# Reshaping a minibinder against a bacterial thioesterase domain

The target was a thioesterase domain-containing protein from Pseudomonadota. Its binding site combined the edge of a beta strand with a neighbouring helical surface.

Target sequence: MKADERHLNPLGGVHGGFAATVLDSVTGCAVHSMLEAGVGYGTIDLNIKMCRPIPQNVELLATGNVINLSKNLGISEGKIVDENGKIYAYASATCMIIRK

Starting minibinder, 93 residues: MSRLERLARLLALRFRQMVPIDFPFQLVKRVGGKTLTVRFRPEERTILVREDDGEWREFEYPDDPPSRDELEELASVSVAEILEAMVAALAAQ

Predicted starting complex, target first:
């Protein structure tokens, strides 16, 4: 029985996992910022594009905005950028809006 | 504490509840016919706010744990409501 050891370290190591956490947070926060008190959300789809290697020594900022908000769905986008606006990672998210 | 400073503290407390890591981020949102940009800088303990292409307003917030009153207020107010109140307070100046 042979296993391909190259699958033990898929692409998206420390920097990929970090970017995903940041982009999930900022896209979710953007949707949440449109909702009244007591209304929740849950992300049902998050698509990430790694545009450039994320450097360790550069000041970076995550930015988020809503693209479309309907009764039951919020669509948002997020970016990780430097101070010149260069995009290092991009995400789009679909959030289910949860009302009680 | 001024009204804007209190609102910035509530917003920072809410962001700390929602974001699992200390990474600076900002939200861009249309509020009352204006574009509001709000930036959270957890390392500096500041909230920055800008309307449209105006000047940045910077608010330091205390790092102490939220009081019981603050926790109750956070449970009854949304991020959207805090941002609308900030726009209204900025317009009153």
């Amino acid at each position: 029985m042979k296993a391909d050891e190259r699958h033990l370290n898929p692409l998206g190591g420390v920097h990929g996992g970090f970017a995903a956490t940041v982009l999930d947070s900022v896209t979710g926060c953007a949707v949440h910022s449109m909702l009244e008190a007591g209304v929740g959300y849950g992300t049902i789809d998050l698509n990430i594009k790694m545009c450039r290697p994320i450097p360790q020594n550069v000041e970076l900022l995550a930015t988020g905005n809503v693209i479309n908000l309907s009764k039951n769905l919020g669509i948002s986008e997020g970016k990780i950028v430097d101070e010149n606006g260069k995009i290092y990672a991009y995400a789009s998210a679909t959030c289910m809006i949860i009302r009680k | 504490m001024s009204r804007l400073e209190r609102l910035a503290r509530l917003l920072a407390l809410r962001f700390r509840q929602m974001v699992p890591i200390d990474f600076p981020f900002q939200l861009v949102k249309r509020v009352g016919g204006k574009t509001l940009t709000v930036r959270f800088r957890p390392e500096e303990r500041t909230i920055l706010v800008r309307e449209d292409d105006g000047e940045w307003r910077e608010f330091e917030y205390p790092d102490d744990p939220p009081s019981r009153d603050e926790l109750e207020e956070l449970a009854s107010v949304s991020v959207a409501e805090i941002l609308e109140a900030m726009v209204a307070a900025l317009a009153a100046q």

On the target's strand, Ala62 and Gly64 formed backbone hydrogen bonds with binder Pro24, Gln26 and Val28. Binder Phe23, Phe25 and Leu27 lay against a nonpolar stretch including target Val22, Val26, Cys29 and Ala30, while binder residues 78 to 80 met the target from Ser33 to Ala37.

All structures and binding outcomes here were computed, not measured. Each candidate was made from the best design so far, called the parent, and compared with it.

## 1. M18E/V19I/L83M

The combination M18E/V19I/L83M scored above the starting design. In the binder's first helix, Glu18 kept methionine's contacts with target Cys29 and His32 and added a hydrogen bond to the histidine, a good partner for a carboxylate. The larger Ile19 reached target Cys29 as well as Ser25, while position 83 still only grazed target Ser33. Either new contact may have helped, and all three replacements passed into the new parent.

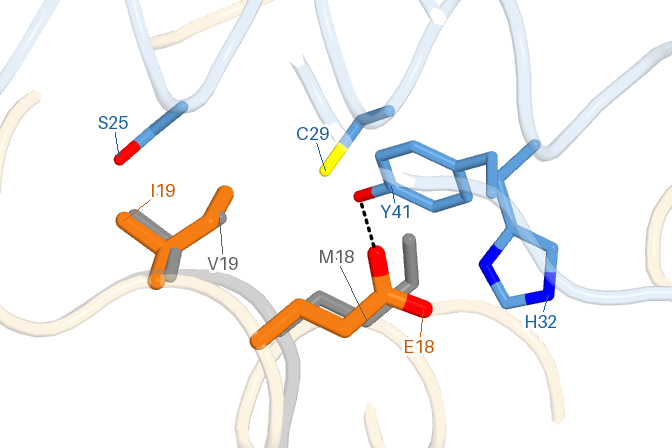
M18E/V19I beside target Ser25, Cys29, His32 and Tyr41, with old side chains in gray, new ones in orange and target residues in blue. Only one of the repeated predictions is pictured each time, with dashes for its possible hydrogen bonds; only those that persist from model to model count as bonds in the text.

## 2. Q26E

Q26E, in the binder's first strand, brought a large predicted loss. Glutamate kept the backbone pairing, the packing against target Leu61 and Thr63, and the hydrogen bond to Thr63, so the contacts did not explain the result. One possibility is that a charged group cost more to shield from water than a neutral amide.

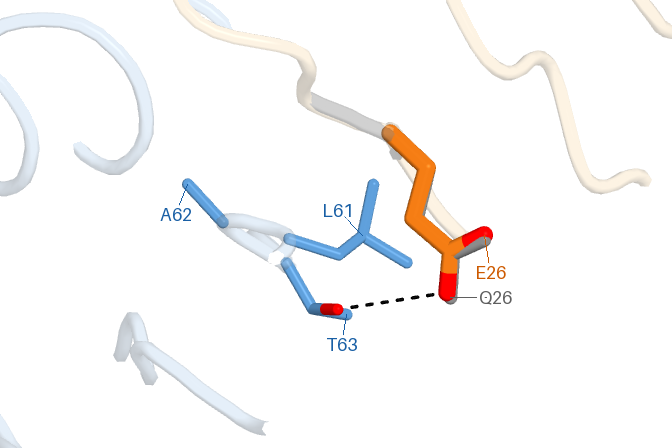
Q26E beside target Leu61, Ala62 and Thr63.

## 3. R39V/S78L/A80T

The calculation strongly disfavored R39V/S78L/A80T. In the parent, Arg39 on the second strand rested against target Leu61, Ser78 met target Glu36 and Ala37, and Ala80 bonded to the backbone of target Ser33. The candidate could not be placed reliably on the target, leaving its contacts and the cause unknown.

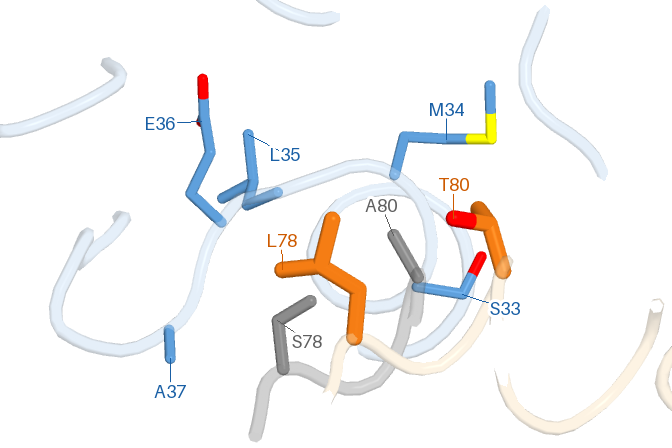
S78L/A80T with the target segment from Ser33 to Ala37.

## 4. F23A

With F23A, the binder was predicted to bind much more weakly. From its loop, Phe23 had spanned target Phe18 and Val22 on one side and Leu60, Leu61 and Ala62 on the other. Alanine held no lasting contact there, and binder Ile19 and Ile21 also lost packing. The ring probably both filled this space and steadied the loop.

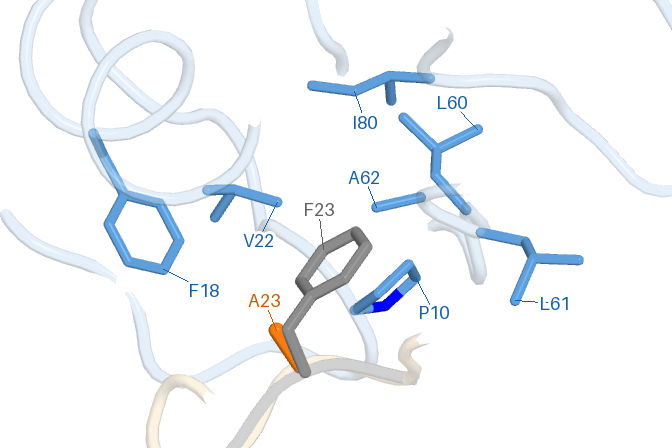
F23A among target residues including Phe18, Val22, Leu60, Leu61 and Ala62.

## 5. I19V/F25E/R39K

I19V/F25E/R39K scored far below the parent, and no dependable pose emerged. Position 19 reverted to its starting valine, and position 39 kept its positive charge. The sharpest chemical change put a carboxylate where Phe25 had covered target Val26 and Ala62. Charge on that nonpolar patch was a plausible cause, although it was not tested alone.

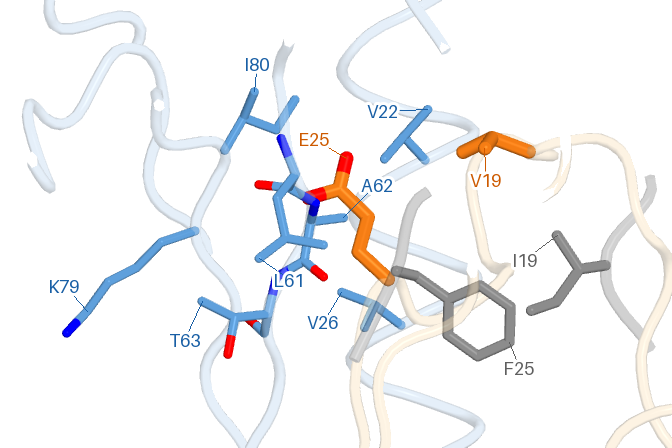
I19V/F25E laid onto the parent's pose, near target Val22, Val26, Leu61 and Ala62.

## 6. F15N

By the model, F15N made the design far less likely to bind. Phe15 in the first helix had leaned on target Cys29, whereas the smaller, polar asparagine found no stable partner. Binder Ile19 also left target Ser25, and binder Ile21 left target Val22, suggesting that the ring helped position the following loop.

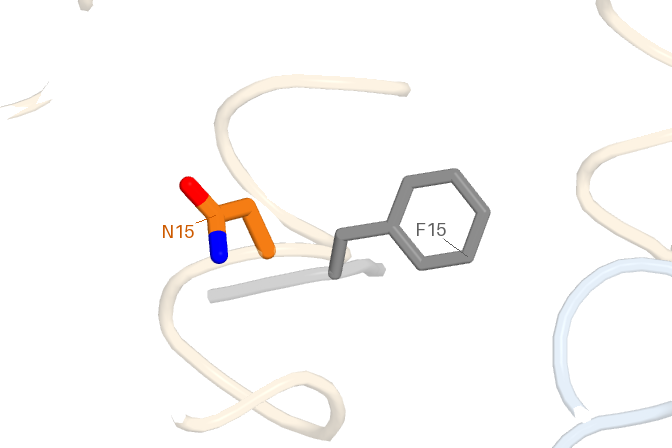
F15N with the parent laid onto the new pose and no target residue near enough to draw.

## 7. F23I/P24M/L27M

A large predicted loss followed F23I/P24M/L27M. The candidate gave up the Phe23 ring, the rigid Pro24 that paired with target Ala62, and the branched Leu27 that sat against target Cys29, Ala30 and Gly64. Its placement was too uncertain to read new contacts, though F23A had already shown position 23 to be sensitive.

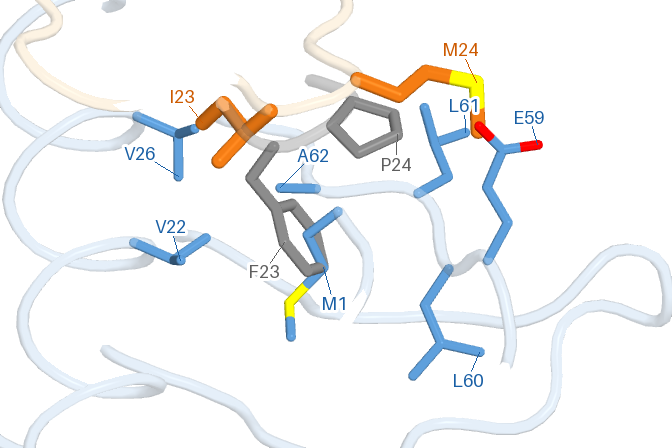
F23I/P24M near target Met1, Val22, Val26 and Glu59 through Ala62.

## 8. F23L

F23L on its own was heavily disfavored by the calculation. Leucine still reached target Phe18, Val22 and Leu60 and picked up Met1, but it lost target Leu61 and Ala62. Being hydrophobic was apparently not enough: the longer, flat ring seemed necessary to bridge the target's helix and strand.

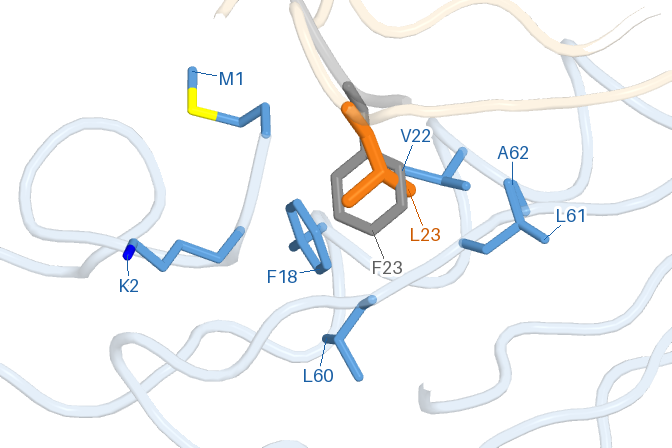
F23L among target Met1, Phe18, Val22, Leu60, Leu61 and Ala62.

## 9. I21L/F25Y/L27K

The candidate carrying I21L/F25Y/L27K was predicted to bind far more weakly. Leu21 kept target Phe18 but lost Thr21 and Val22, while Tyr25 added contacts with target Cys29 and Thr63. Lys27 left leucine's nonpolar seat to hydrogen-bond with target Ser33, and binder Gln26 lost its hold on target Thr63. The new contacts presumably could not make up for those surrendered.

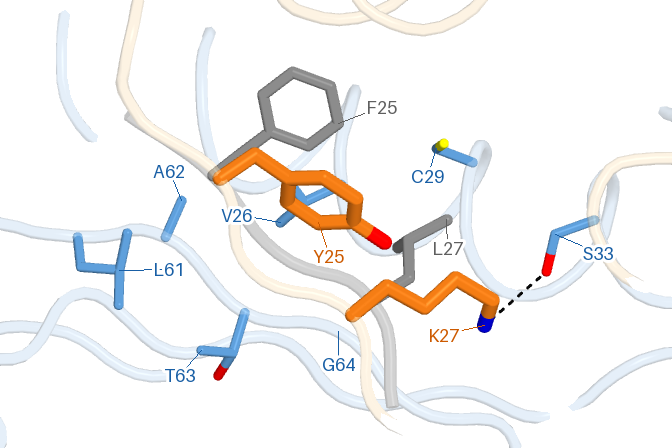
F25Y/L27K with target Val26, Cys29, Ser33 and Leu61 through Gly64.

## 10. L27M/V28F/V79A

L27M/V28F/V79A fell far below the parent in the calculation. Of leucine's target partners, Met27 retained only Cys29. Bulky Phe28 lost valine's backbone bond to target Gly64, and Ala79 in the third helix no longer reached target His32. With the bond from binder Gln26 to target Thr63 also gone, the pattern suggested fraying of the paired strands.

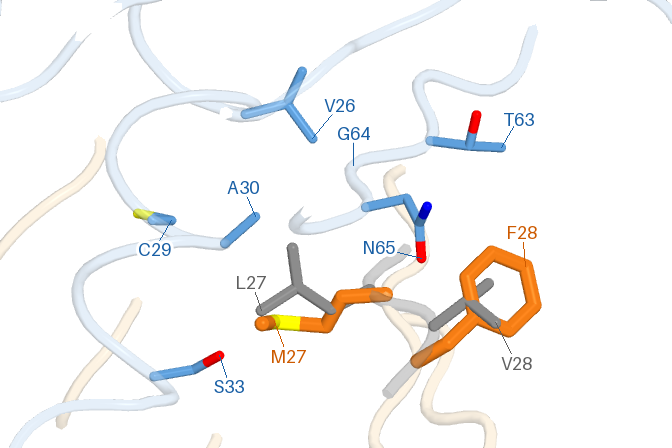
L27M/V28F near target Cys29, Ala30, Thr63, Gly64 and Asn65.

## 11. I19T/P24M/V79Y

For I19T/P24M/V79Y, the predicted loss was large. Thr19 lost target Cys29, while Tyr79 kept valine's partners. Met24 preserved the backbone bond to target Ala62 but traded target Met1 for Glu59 and Leu61. Binder Phe23 moved from target Phe18 and Leu60 toward Ser25 and Val26, perhaps because proline no longer constrained the loop.

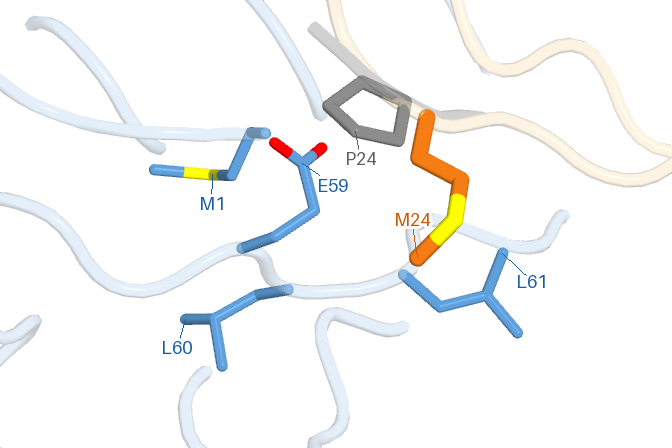
P24M beside target Met1, Glu59, Leu60 and Leu61.

## 12. I21V/K29H/R39E

The model rated I21V/K29H/R39E much less likely to bind. The shorter His29 still met target Met34 but lacked lysine's hydrogen bond to the backbone of target Ser33. Val21 lost isoleucine's packing, and Glu39 only brushed target Leu61. The binder shifted, with Phe23 leaving target Phe18 and Leu60, so no single replacement could be blamed.

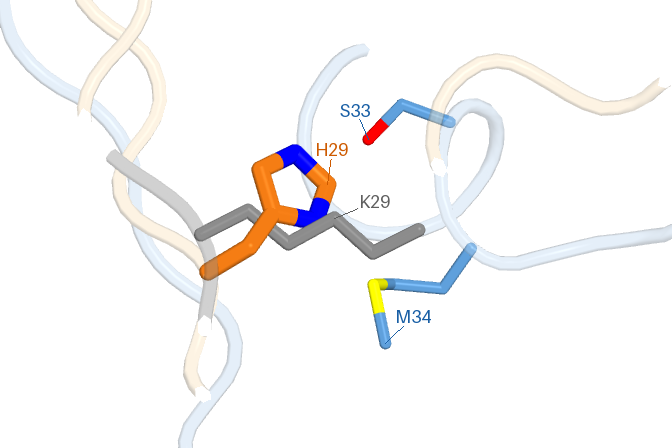
K29H beside target Ser33 and Met34.

## 13. E43D/S78P/A80S

E43D/S78P/A80S was strongly disfavored by the calculation. Pro78 and Ser80 kept their predecessors' contacts, but Asp43, in a binder loop, sat near target Glu59, where like charges may have repelled. Binder Arg14 gained a hydrogen bond to target His32, while binder Phe23 lost target Phe18, Leu60 and Leu61, another possible source of the loss.

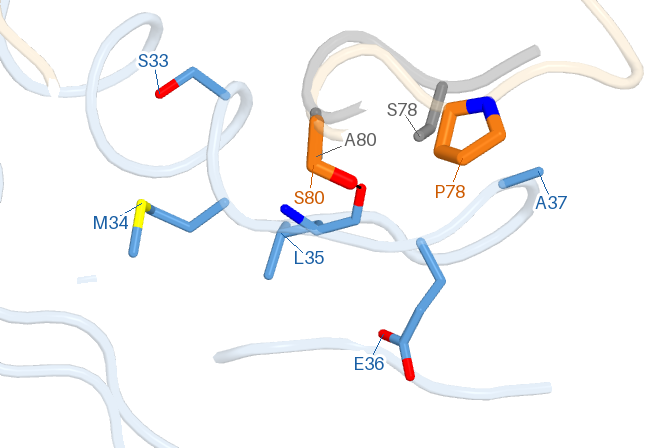
S78P/A80S along target Ser33, Met34, Leu35, Glu36 and Ala37.

## 14. L27P/A80V/M83L

L27P/A80V/M83L scored far below the parent and yielded no trustworthy pose. Proline removed Leu27's nonpolar bulk, and its restricted backbone generally suits strands poorly. That offered a reasonable explanation, although the larger Val80 and the return to Leu83, both in the third helix, could have contributed.

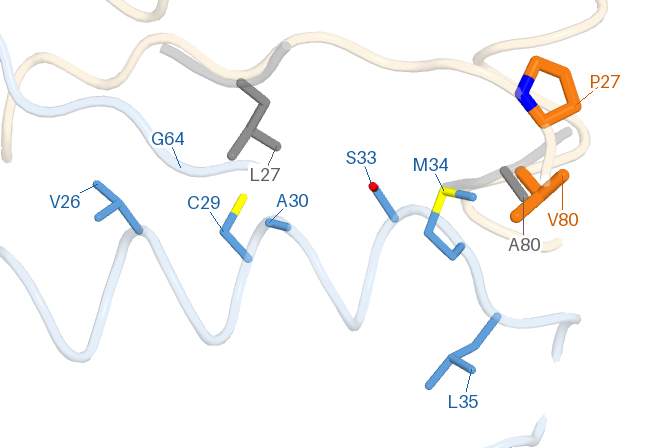
L27P/A80V near target Cys29, Ala30, Ser33, Met34 and Gly64.

## 15. F25I/G32L/A80P

F25I/G32L/A80P produced a predicted gain. Pro80 gave up alanine's backbone bond to target Ser33 but nestled against Ser33, Met34 and Leu35; proline often fits well near the start of a helix, as here. Ile25 kept target Val26 and released Ala62, while loop position 32 made no persistent contact before or after.

Elsewhere, binder Arg14 and Phe15 gained packing on target His32, with Phe15 also reaching target Ser33, as binder Ile19 and Ile21 lost contacts. A closer fit around the end of the target helix may have outweighed those losses. The replacements were not separated, and all three entered the new parent.

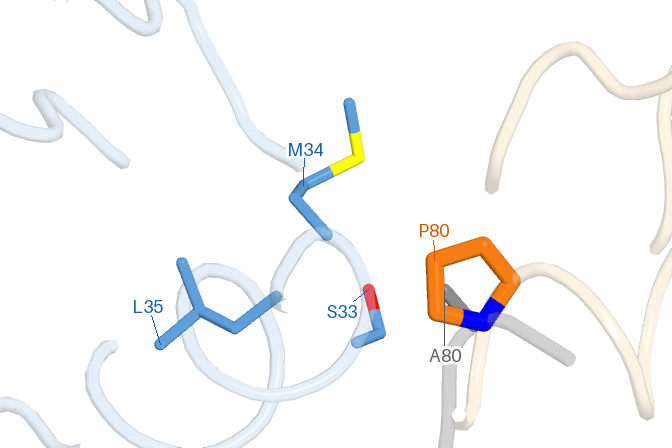
A80P beside target Ser33, Met34 and Leu35.

## 16. Q17A/F23A/M83L

Against this parent, Q17A/F23A/M83L was predicted to bind much more weakly. No reliable complex emerged. Binder Gln17 had lacked a regular target partner and Met83 had touched target Ser33, whereas Phe23 had still bridged helix and strand. Given the earlier result for F23A alone, the missing ring was the likeliest cause.

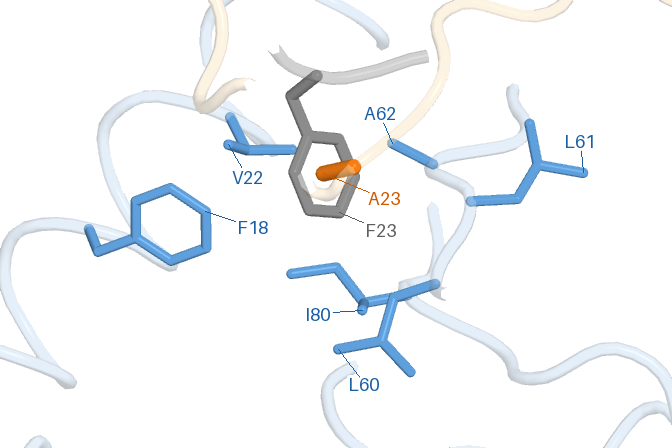
F23A laid onto the parent's pose, among target Phe18, Val22, Leu60, Leu61, Ala62 and Ile80.

## 17. R14I

R14I, in the first helix, was favored by the calculation and was kept. Arginine had lain against target His32, which isoleucine hardly reached, so the contacts did not account for the gain. Removing a flexible, charged side chain may have helped its neighbours settle.

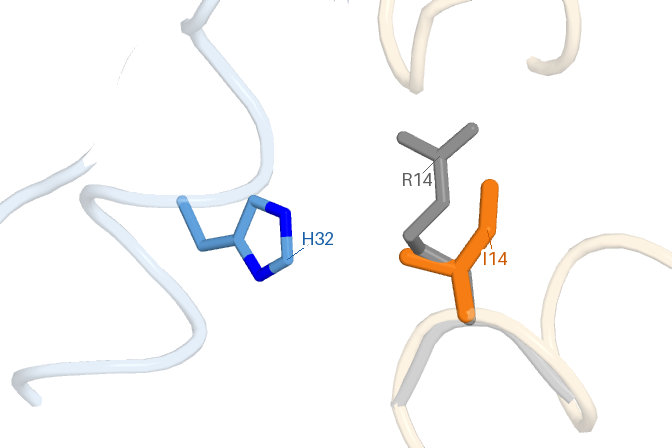
R14I beside target His32.

## The resulting design

Candidate 17 was the best overall. It carried R14I/M18E/V19I/F25I/G32L/A80P/L83M, scored far above the start and had a confidently predicted interface.

Final sequence: MSRLERLARLLALIFRQEIPIDFPIQLVKRVLGKTLTVRFRPEERTILVREDDGEWREFEYPDDPPSRDELEELASVSVPEIMEAMVAALAAQ

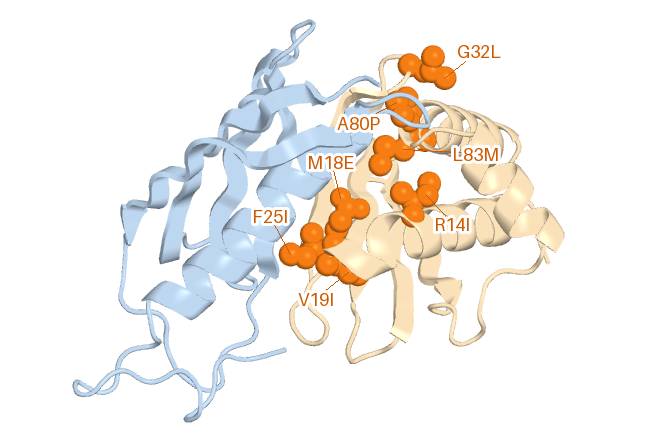
The final complex, with the target in pale blue, the binder in pale orange and side chains that differ from the start as orange spheres.

## What this target wants from a binder

The predictions favored a binder segment paired with the backbone of target Ala62 and Gly64, anchored by phenylalanine at binder position 23. Single replacements gave the firmest evidence: Phe23 was preferred to alanine or leucine, neutral Gln26 to glutamate, Phe15 to asparagine, and Ile14 to arginine.

Combined replacements pointed more tentatively to a rigid Pro24, a nonpolar residue at 25, and Leu27 and Val28 along the binder's strand. Around target His32 and Ser33, the favored design used hydrogen bonds from binder Glu18 and Lys29, with compact packing from Val79 and Pro80.

The model disfavored candidates that put charge at binder positions 25 to 27, put proline inside that strand, or drew Phe23 away from target Phe18 and Leu60. Some of those changes to the ring's contacts came from replacements at other positions, so its predicted fit is worth checking after any change.